User: What is the target, and where does the binder sit on it?

Model: The target is a TlpA family protein disulfide reductase from Pseudomonadota, possibly a single domain of it. The binder, a nanobody, is modelled against a mostly helical surface with an adjoining loop. The structures and outcomes here all come from computation, and none has been measured.

User: Here are the sequences.

Target: MNLNSRKCLLILLLTLAVPNASALSKLAIGDIPPNYLGEDSEGLDVNLTDHKGKIVIISFWASWCAPCLKELPMLEDIQARLGKEKINVIAVNFKESRKQYRHIKRKLSALALTLTHDKRGLLGSKFGVEGIPHLFIVGRKGTLIYQSVGYGDSSRKKIVTILNQELSS

Starting nanobody: QVQLQESGGGLVQAGGSLRLSCAASGTTLSKQPNGWYRQAPGKEREFVATIFRDGSTNYADSVKGRFTISRDNAKNTVYLQMNSLKPEDTAVYYCAVGPVLFDEDGYWGQGTQVTVSS

Predicted starting complex, target first:
């Protein structure tokens, strides 16, 4: 009885150390993200290494995702205020057909964002994307400094706080 | 207490120039970003220019090549030199200090009116 109680206690302590499933992502803060982000509208490769010394925001989105479509103009405003010498926003269209992507890309042509296409979701898989919008912020040193899933009332403030902290360091 | 005092606004003909000044007290401008924003009647406040802590600058596309932001650290003052002014530049111009992305609780001046006549 007493040895079994001690073993049960040790098992409970070990199970309490298991990470929460809701906190699991393929990328953790401090990781170096996948380099290749797809092709831009001119067919040129978009790579993280092209943006050394800058902040990079990577947002996975789709045309049917209403919160995504609210996020993109907010990210463009941030990019415009900081300038492309400080920050680049890469908006990765997630798992839409070529036809759907071409259509929404034309509607978004006024936004000064780099758009790429992850038709099969292979880029999203490497980043651990399951739900959208899924946003990643890569710091000036090339490592992940923030990520979030979803977009709501507090999202701009959280993103702005992270960016201001990164630019102050 | 942070206080920002803008000056240098006024009426000018198209093609003319104005220099806006923003004198700061209660904060040190050189230790943080400083910016200029503007608001035309019936429009939302829009970004004009930023000077960062490291002295680098960024401009809205609509003013690039015509406007220059600068800072005098000894006078704790940030400037906006506005050249080749257009009627579309007519607005109230605001100085801002602190994180340029922190609109909701940033330090703002009272504004100075710039009016560009055709």

How do they meet?

Model: Numbering runs sequentially along each chain, without an antibody scheme. The nanobody's CDR2 faces the target's Ala80, Arg81, Leu82 and Lys86, and reaches Ser168. CDR3 lies against a hydrophobic patch that includes the target's Ile78, Leu82, Val160 and Leu163, and forms salt bridges with Arg81, Arg156 and Lys157. Each step is compared with the working design, the best one so far.

User: The first step is Leu101Met, in the nanobody's CDR3. What happens?

Model: It scores below the starting design, so leucine stays. Leu101 nestles among the target's Ile78, Arg81, Leu82, Val160 and Leu163, whereas methionine keeps only Arg81 and Leu82. Both side chains are hydrophobic, but leucine's branched end probably fills this space more fully than a slender, flexible chain can.

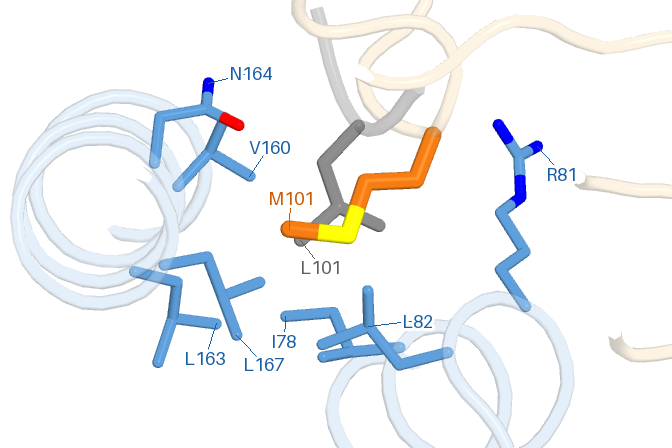
Leu101Met beside target Ile78, Arg81, Leu82, Val160 and Leu163, with the old side chain gray, the new one orange and the target's residues blue. Only one of the repeated predictions is pictured each time, with dashes for its possible hydrogen bonds; a bond that most other predictions lack is treated as absent in the text.

User: What about Asn58Phe, in CDR2?

Model: That falls far below the working design and is dropped. Asn58 hydrogen bonds to the backbone of the target's Ala80 and Arg81 and rests against Leu82. With phenylalanine, no reliable binding arrangement is predicted. The ring cannot make those hydrogen bonds, and it may also be too bulky so near the target's backbone.

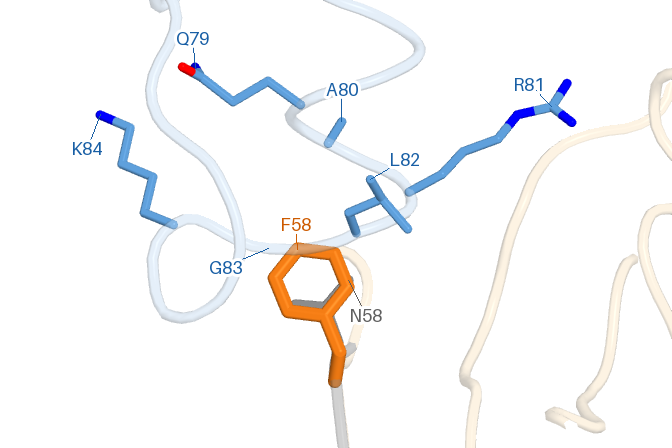
Asn58Phe, overlaid on the earlier design's pose, near target Ala80, Arg81 and Leu82.

User: How does Phe52Val do in the same loop?

Model: It also scores far below, and Phe52 is kept. The phenyl ring lies against the target's Leu82 and Lys86, while the valine variant cannot be placed on the target with confidence. Lysine has a long hydrocarbon stem that makes a good packing surface, and valine is probably too short to cover both that stem and the leucine.

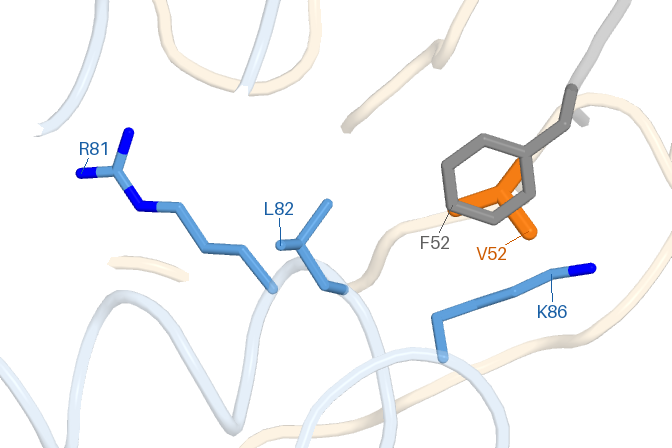
Phe52Val with target Arg81, Leu82 and Lys86.

User: And Ser56Phe, also in CDR2?

Model: The variant lands far below the working design, so serine remains. Ser56 hydrogen bonds to the target's Lys86. Phenylalanine removes the hydroxyl and puts a large nonpolar group beside a charged one, which may be the trouble, though the modelled complex is too uncertain to show new contacts.

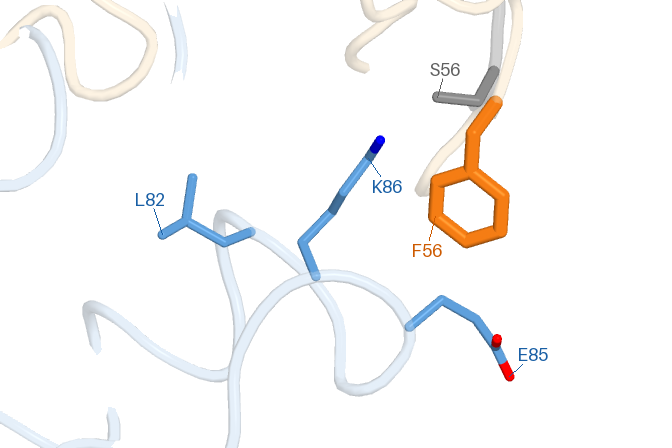
Ser56Phe near target Leu82, Glu85 and Lys86.

User: Back in CDR3, what does Phe102Ile do?

Model: It scores about level with the working design, which stays unchanged. Phe102 leans on the target's Val160 and Thr161, while isoleucine only grazes Arg81. Since giving up that packing makes little difference, the ring's contacts seem to contribute little to predicted binding.

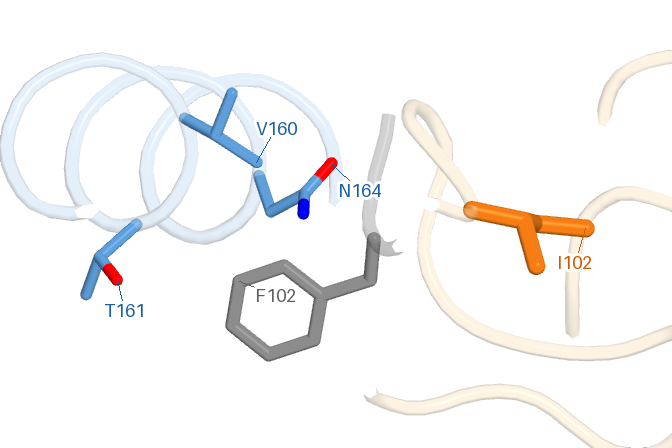
Phe102Ile near target Val160, Thr161 and Asn164.

User: What comes of Glu104Tyr, further along CDR3?

Model: It scores far above the starting sequence and becomes the working design. Glu104 forms a salt bridge with the target's Lys157, whereas tyrosine packs against both Lys157 and Val160. An exposed salt bridge competes with water, so covering the lysine's stem and the neighboring valine with a ring may be worth more.

Other contacts shift too. The nanobody's framework Tyr37 gains packing and a hydrogen bond with Arg81, and its Val100 meets Asn164. In CDR2, Asp54 and Ser56 lose their bonds to Lys86, and Asn58 leaves Leu82. The gain may therefore reflect more than the ring's own contacts.

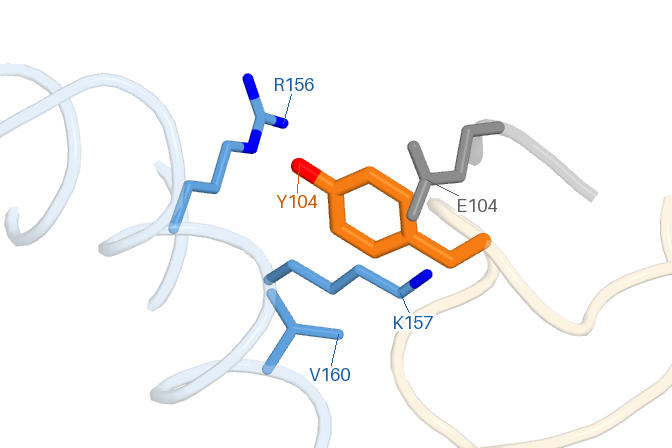
Glu104Tyr with target Arg156, Lys157 and Val160.

User: With Tyr104 in place, how does Val100Gly fare in CDR3?

Model: It comes out far below the working design and is set aside. Val100 packs against the target's Leu82, Asn164 and Leu167, and its backbone hydrogen bonds to Asn164. The glycine variant has no dependable predicted placement. Glycine removes the side chain and loosens the backbone, and either could unsettle the loop in this particular sequence.

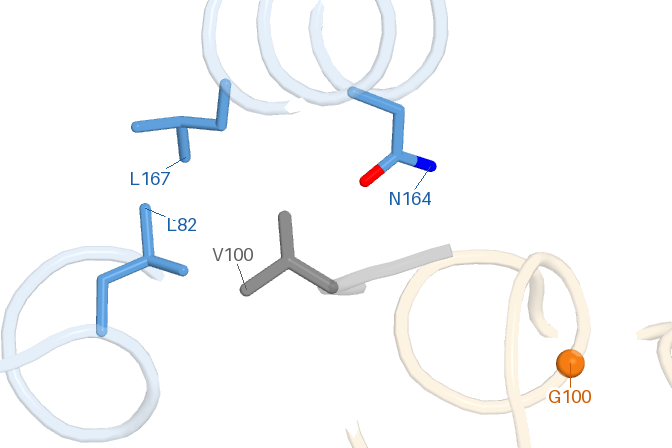
Val100Gly, overlaid on the earlier design's pose, near target Leu82, Asn164 and Leu167.

User: What about Lys31Asp, in CDR1?

Model: It scores roughly the same and is not carried forward. Neither lysine nor aspartate makes a lasting contact with the target. Although the site is rich in positive residues, reversing a charge at this distance has no clear effect.

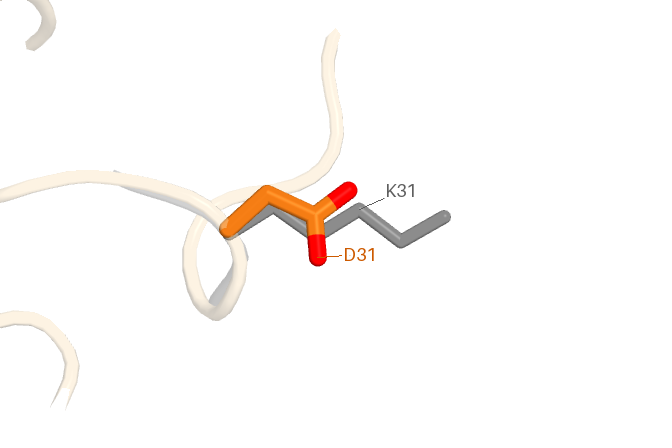
Lys31Asp, with no target residue close enough to be drawn.

User: What does Tyr104Trp do in CDR3?

Model: Tryptophan scores far below tyrosine, which stays. Tyr104 covers the target's Lys157 and Val160, but tryptophan touches only Lys157. The nanobody's Asp54 and Ser56 recover their bonds to Lys86, while packing is lost between Tyr37 and Arg81, Val100 and Asn164, and Asp103 and Val160. Being aromatic is evidently not enough: the larger ring system probably fits poorly here, and like glutamate it misses Val160.

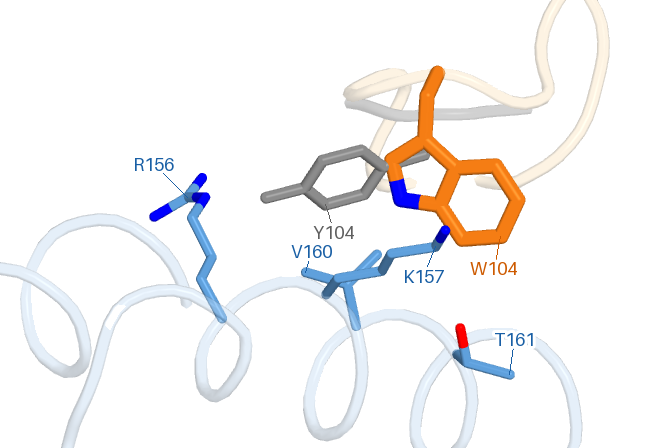
Tyr104Trp with target Arg156, Lys157, Val160 and Thr161.

User: And Phe102Trp, in the same loop?

Model: That scores below the working design, so phenylalanine is retained. By now Phe102 only brushes the target's Arg81, and tryptophan finds no consistent partner at all. The nanobody's Val100 also loses its packing on Asn164. As isoleucine is tolerated earlier, the cost may come from extra bulk disturbing the loop.

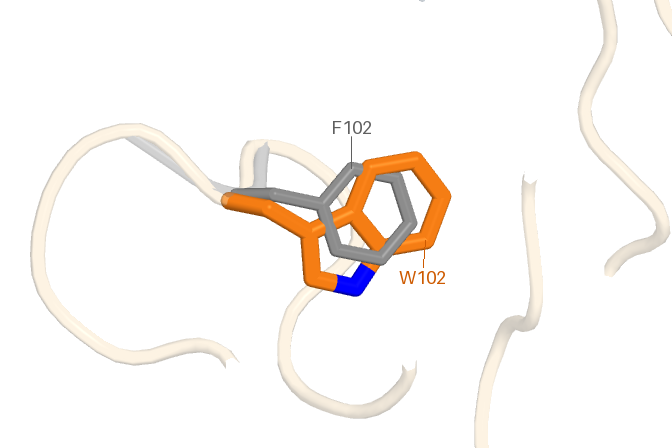
Phe102Trp, with no target residue near enough to show.

User: How does Pro33Asp, in CDR1, turn out?

Model: It scores above the working design and is carried forward alongside Tyr104. Neither proline nor aspartate touches the target steadily. Elsewhere, the nanobody's Asp54 regains its salt bridge with the target's Lys86, and Val100 loses its backbone hydrogen bond to Asn164.

The contacts do not clearly explain the gain. Removing proline could let the loops settle differently, or a negative charge here could suit the positive site, but both ideas are inferences.

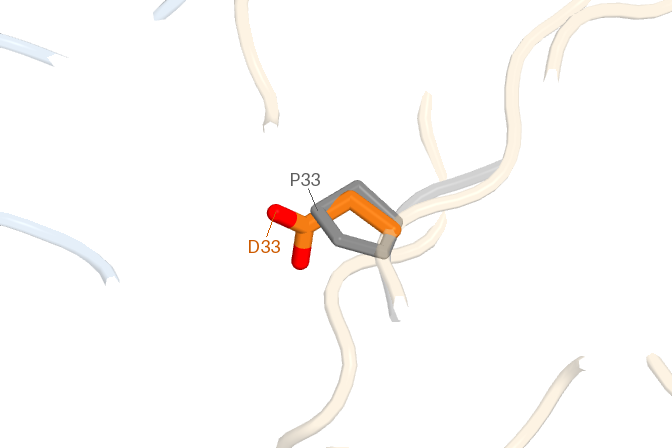
Pro33Asp, with no target residue within drawing range.

User: What happens with Phe52Leu, in CDR2?

Model: The result is far below the working design, and the mutation is discarded. Phe52 spans the target's Leu82 and Lys86, but leucine holds only Lys86. The neighbors rearrange: the nanobody's Thr50 hydrogen bonds to the Arg81 backbone, and Asn58 packs on Arg81 and trades its backbone partner Ala80 for Leu82. These new contacts do not compensate. As with valine, a smaller hydrophobic side chain seems unable to replace the ring's reach.

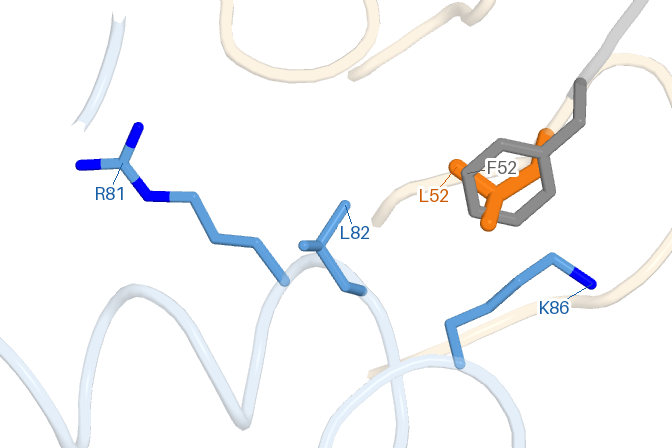
Phe52Leu with target Arg81, Leu82 and Lys86.

User: What does Val100Gly do now that the nanobody carries Asp33?

Model: This time it scores above the working design, and Gly100 joins Asp33 and Tyr104. Here Val100 packs against the target's Leu82 and Leu167 but no longer bonds to Asn164. Glycine gives up the packing and restores that backbone hydrogen bond. The nanobody's Leu101 also gains contact with Ile78, and Ser56 bonds to Lys86 again, although Tyr37 loses its hydrogen bond to Arg81.

Pro33Asp is the only sequence difference between the two attempts, so glycine's predicted effect depends on it. Perhaps the added flexibility helps CDR3 settle only once position 33 has changed its surroundings.

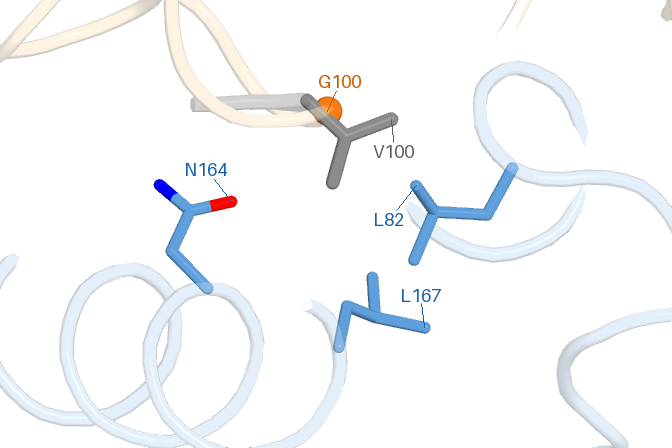
Val100Gly with target Leu82, Asn164 and Leu167.

User: What about Thr50Trp, in CDR2?

Model: It drops far below the working design, so threonine stays. Thr50 makes only glancing contact with the target's Arg81, and with tryptophan the prediction settles on no trustworthy complex. A light contact need not mean spare room, and the large ring may crowd the nanobody residues gathered around Arg81.

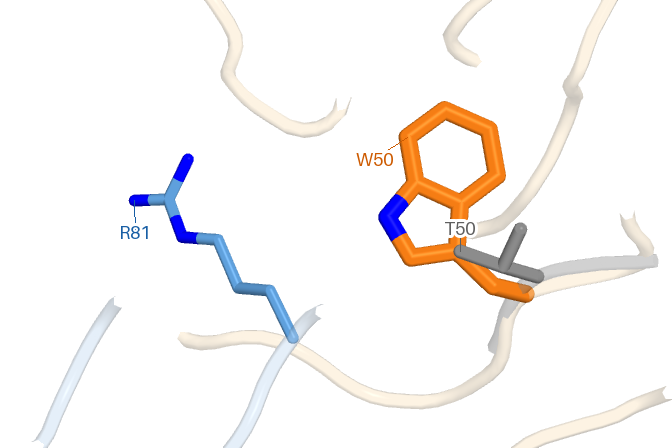
Thr50Trp beside target Arg81.

User: How does Phe52Asp do in that loop?

Model: Aspartate scores far below phenylalanine and is not kept. It packs against the target's Lys86 and forms a salt bridge with it, but loses the ring's contact with Leu82. Meanwhile the nanobody's Asp54 and Ser56 both lose their bonds to Lys86. The new charge seems merely to displace existing partners while leaving Leu82 uncovered, which fits the idea that this position needs a broad nonpolar face.

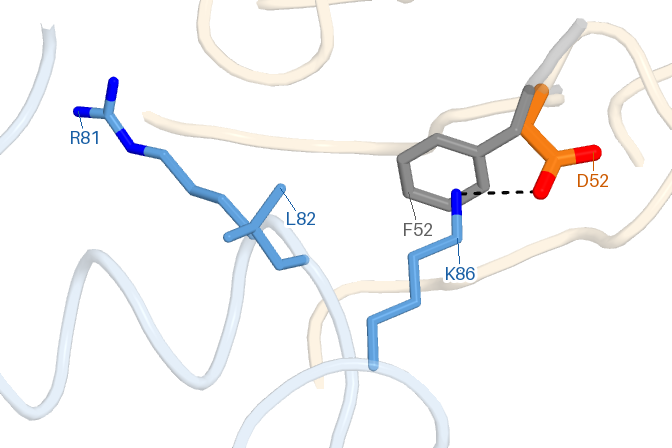
Phe52Asp with target Arg81, Leu82 and Lys86.

User: And its neighbor, Arg53Ser?

Model: That ranks below the working design, so arginine remains. Arg53 hydrogen bonds to the backbone of the target's Ser168 in the starting design, but now only skims that residue. Serine has no stable contact, and the nanobody's Asp103 also loses its packing on Val160. These small changes do not clearly account for the drop.

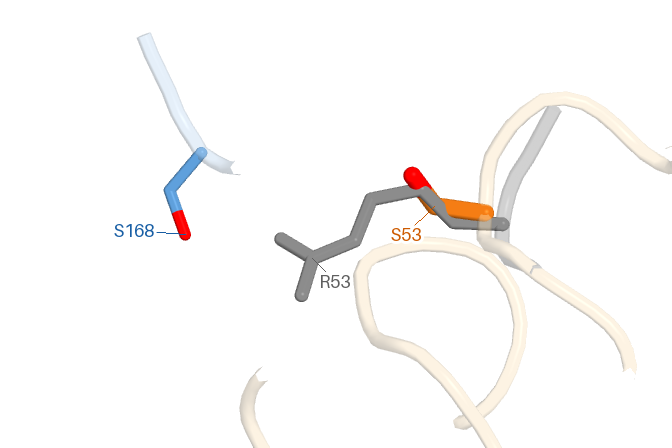
Arg53Ser near target Ser168.

User: What does Leu101Val do in CDR3?

Model: Valine scores below leucine, and the working design stands. It keeps contact with the target's Leu82 and Val160, along with the backbone hydrogen bond to Asn164, but no longer reaches Ile78, Arg81 or Leu163. The nanobody's Tyr37 also comes away from Arg81, and Asp103 from Val160. Valine is branched but shorter, so together with methionine it suggests that this pocket suits both leucine's length and its shape.

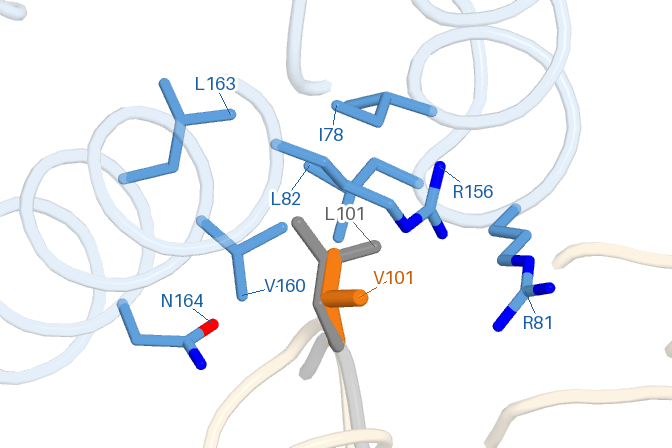
Leu101Val among target Ile78, Arg81, Leu82, Val160, Leu163 and Asn164.

User: Which design is best overall?

Model: The one carrying Pro33Asp+Val100Gly+Glu104Tyr. It scores far above the start and its interface is predicted with confidence, though whether it really binds is unknown.

Final nanobody: QVQLQESGGGLVQAGGSLRLSCAASGTTLSKQDNGWYRQAPGKEREFVATIFRDGSTNYADSVKGRFTISRDNAKNTVYLQMNSLKPEDTAVYYCAVGPGLFDYDGYWGQGTQVTVSS

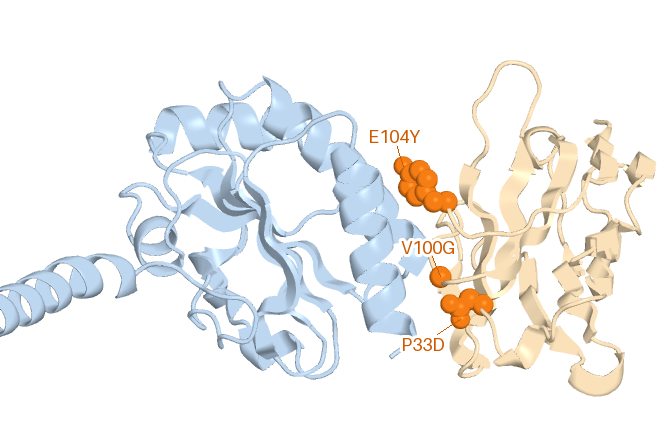
The whole final complex, with the target pale blue, the nanobody pale orange and the side chains that differ from the start as orange spheres.

User: So what does this target want from a binder?

Model: The predictions favor closely fitted hydrophobic side chains with polar contacts around them. On the nanobody, that means leucine at 101 to fill the pocket by the target's Ile78, Leu82, Val160 and Leu163, phenylalanine at 52 to span Leu82 and Lys86, and tyrosine at 104 to lie across Arg156, Lys157 and Val160.

Around that core, the modelled interface uses the nanobody's Asn58 to bond with the backbone of the target's Ala80 and Arg81, Asp54 and Ser56 to meet Lys86, and Asp103 to pair with Arg81 and Arg156. Framework Tyr37 and Phe47 pack against Arg81. Aspartate is favored at 33, apparently indirectly, and glycine at 100 only alongside it, where the backbone bonds to Asn164.

The predictions argue against bulky rings at 50, 56 and 58, tryptophan at 102 or 104, smaller side chains at 52, serine at 53, and methionine or valine at 101. Despite the site's positive charge, they also disfavor a salt bridge at 52 or 104 in place of a ring that fits.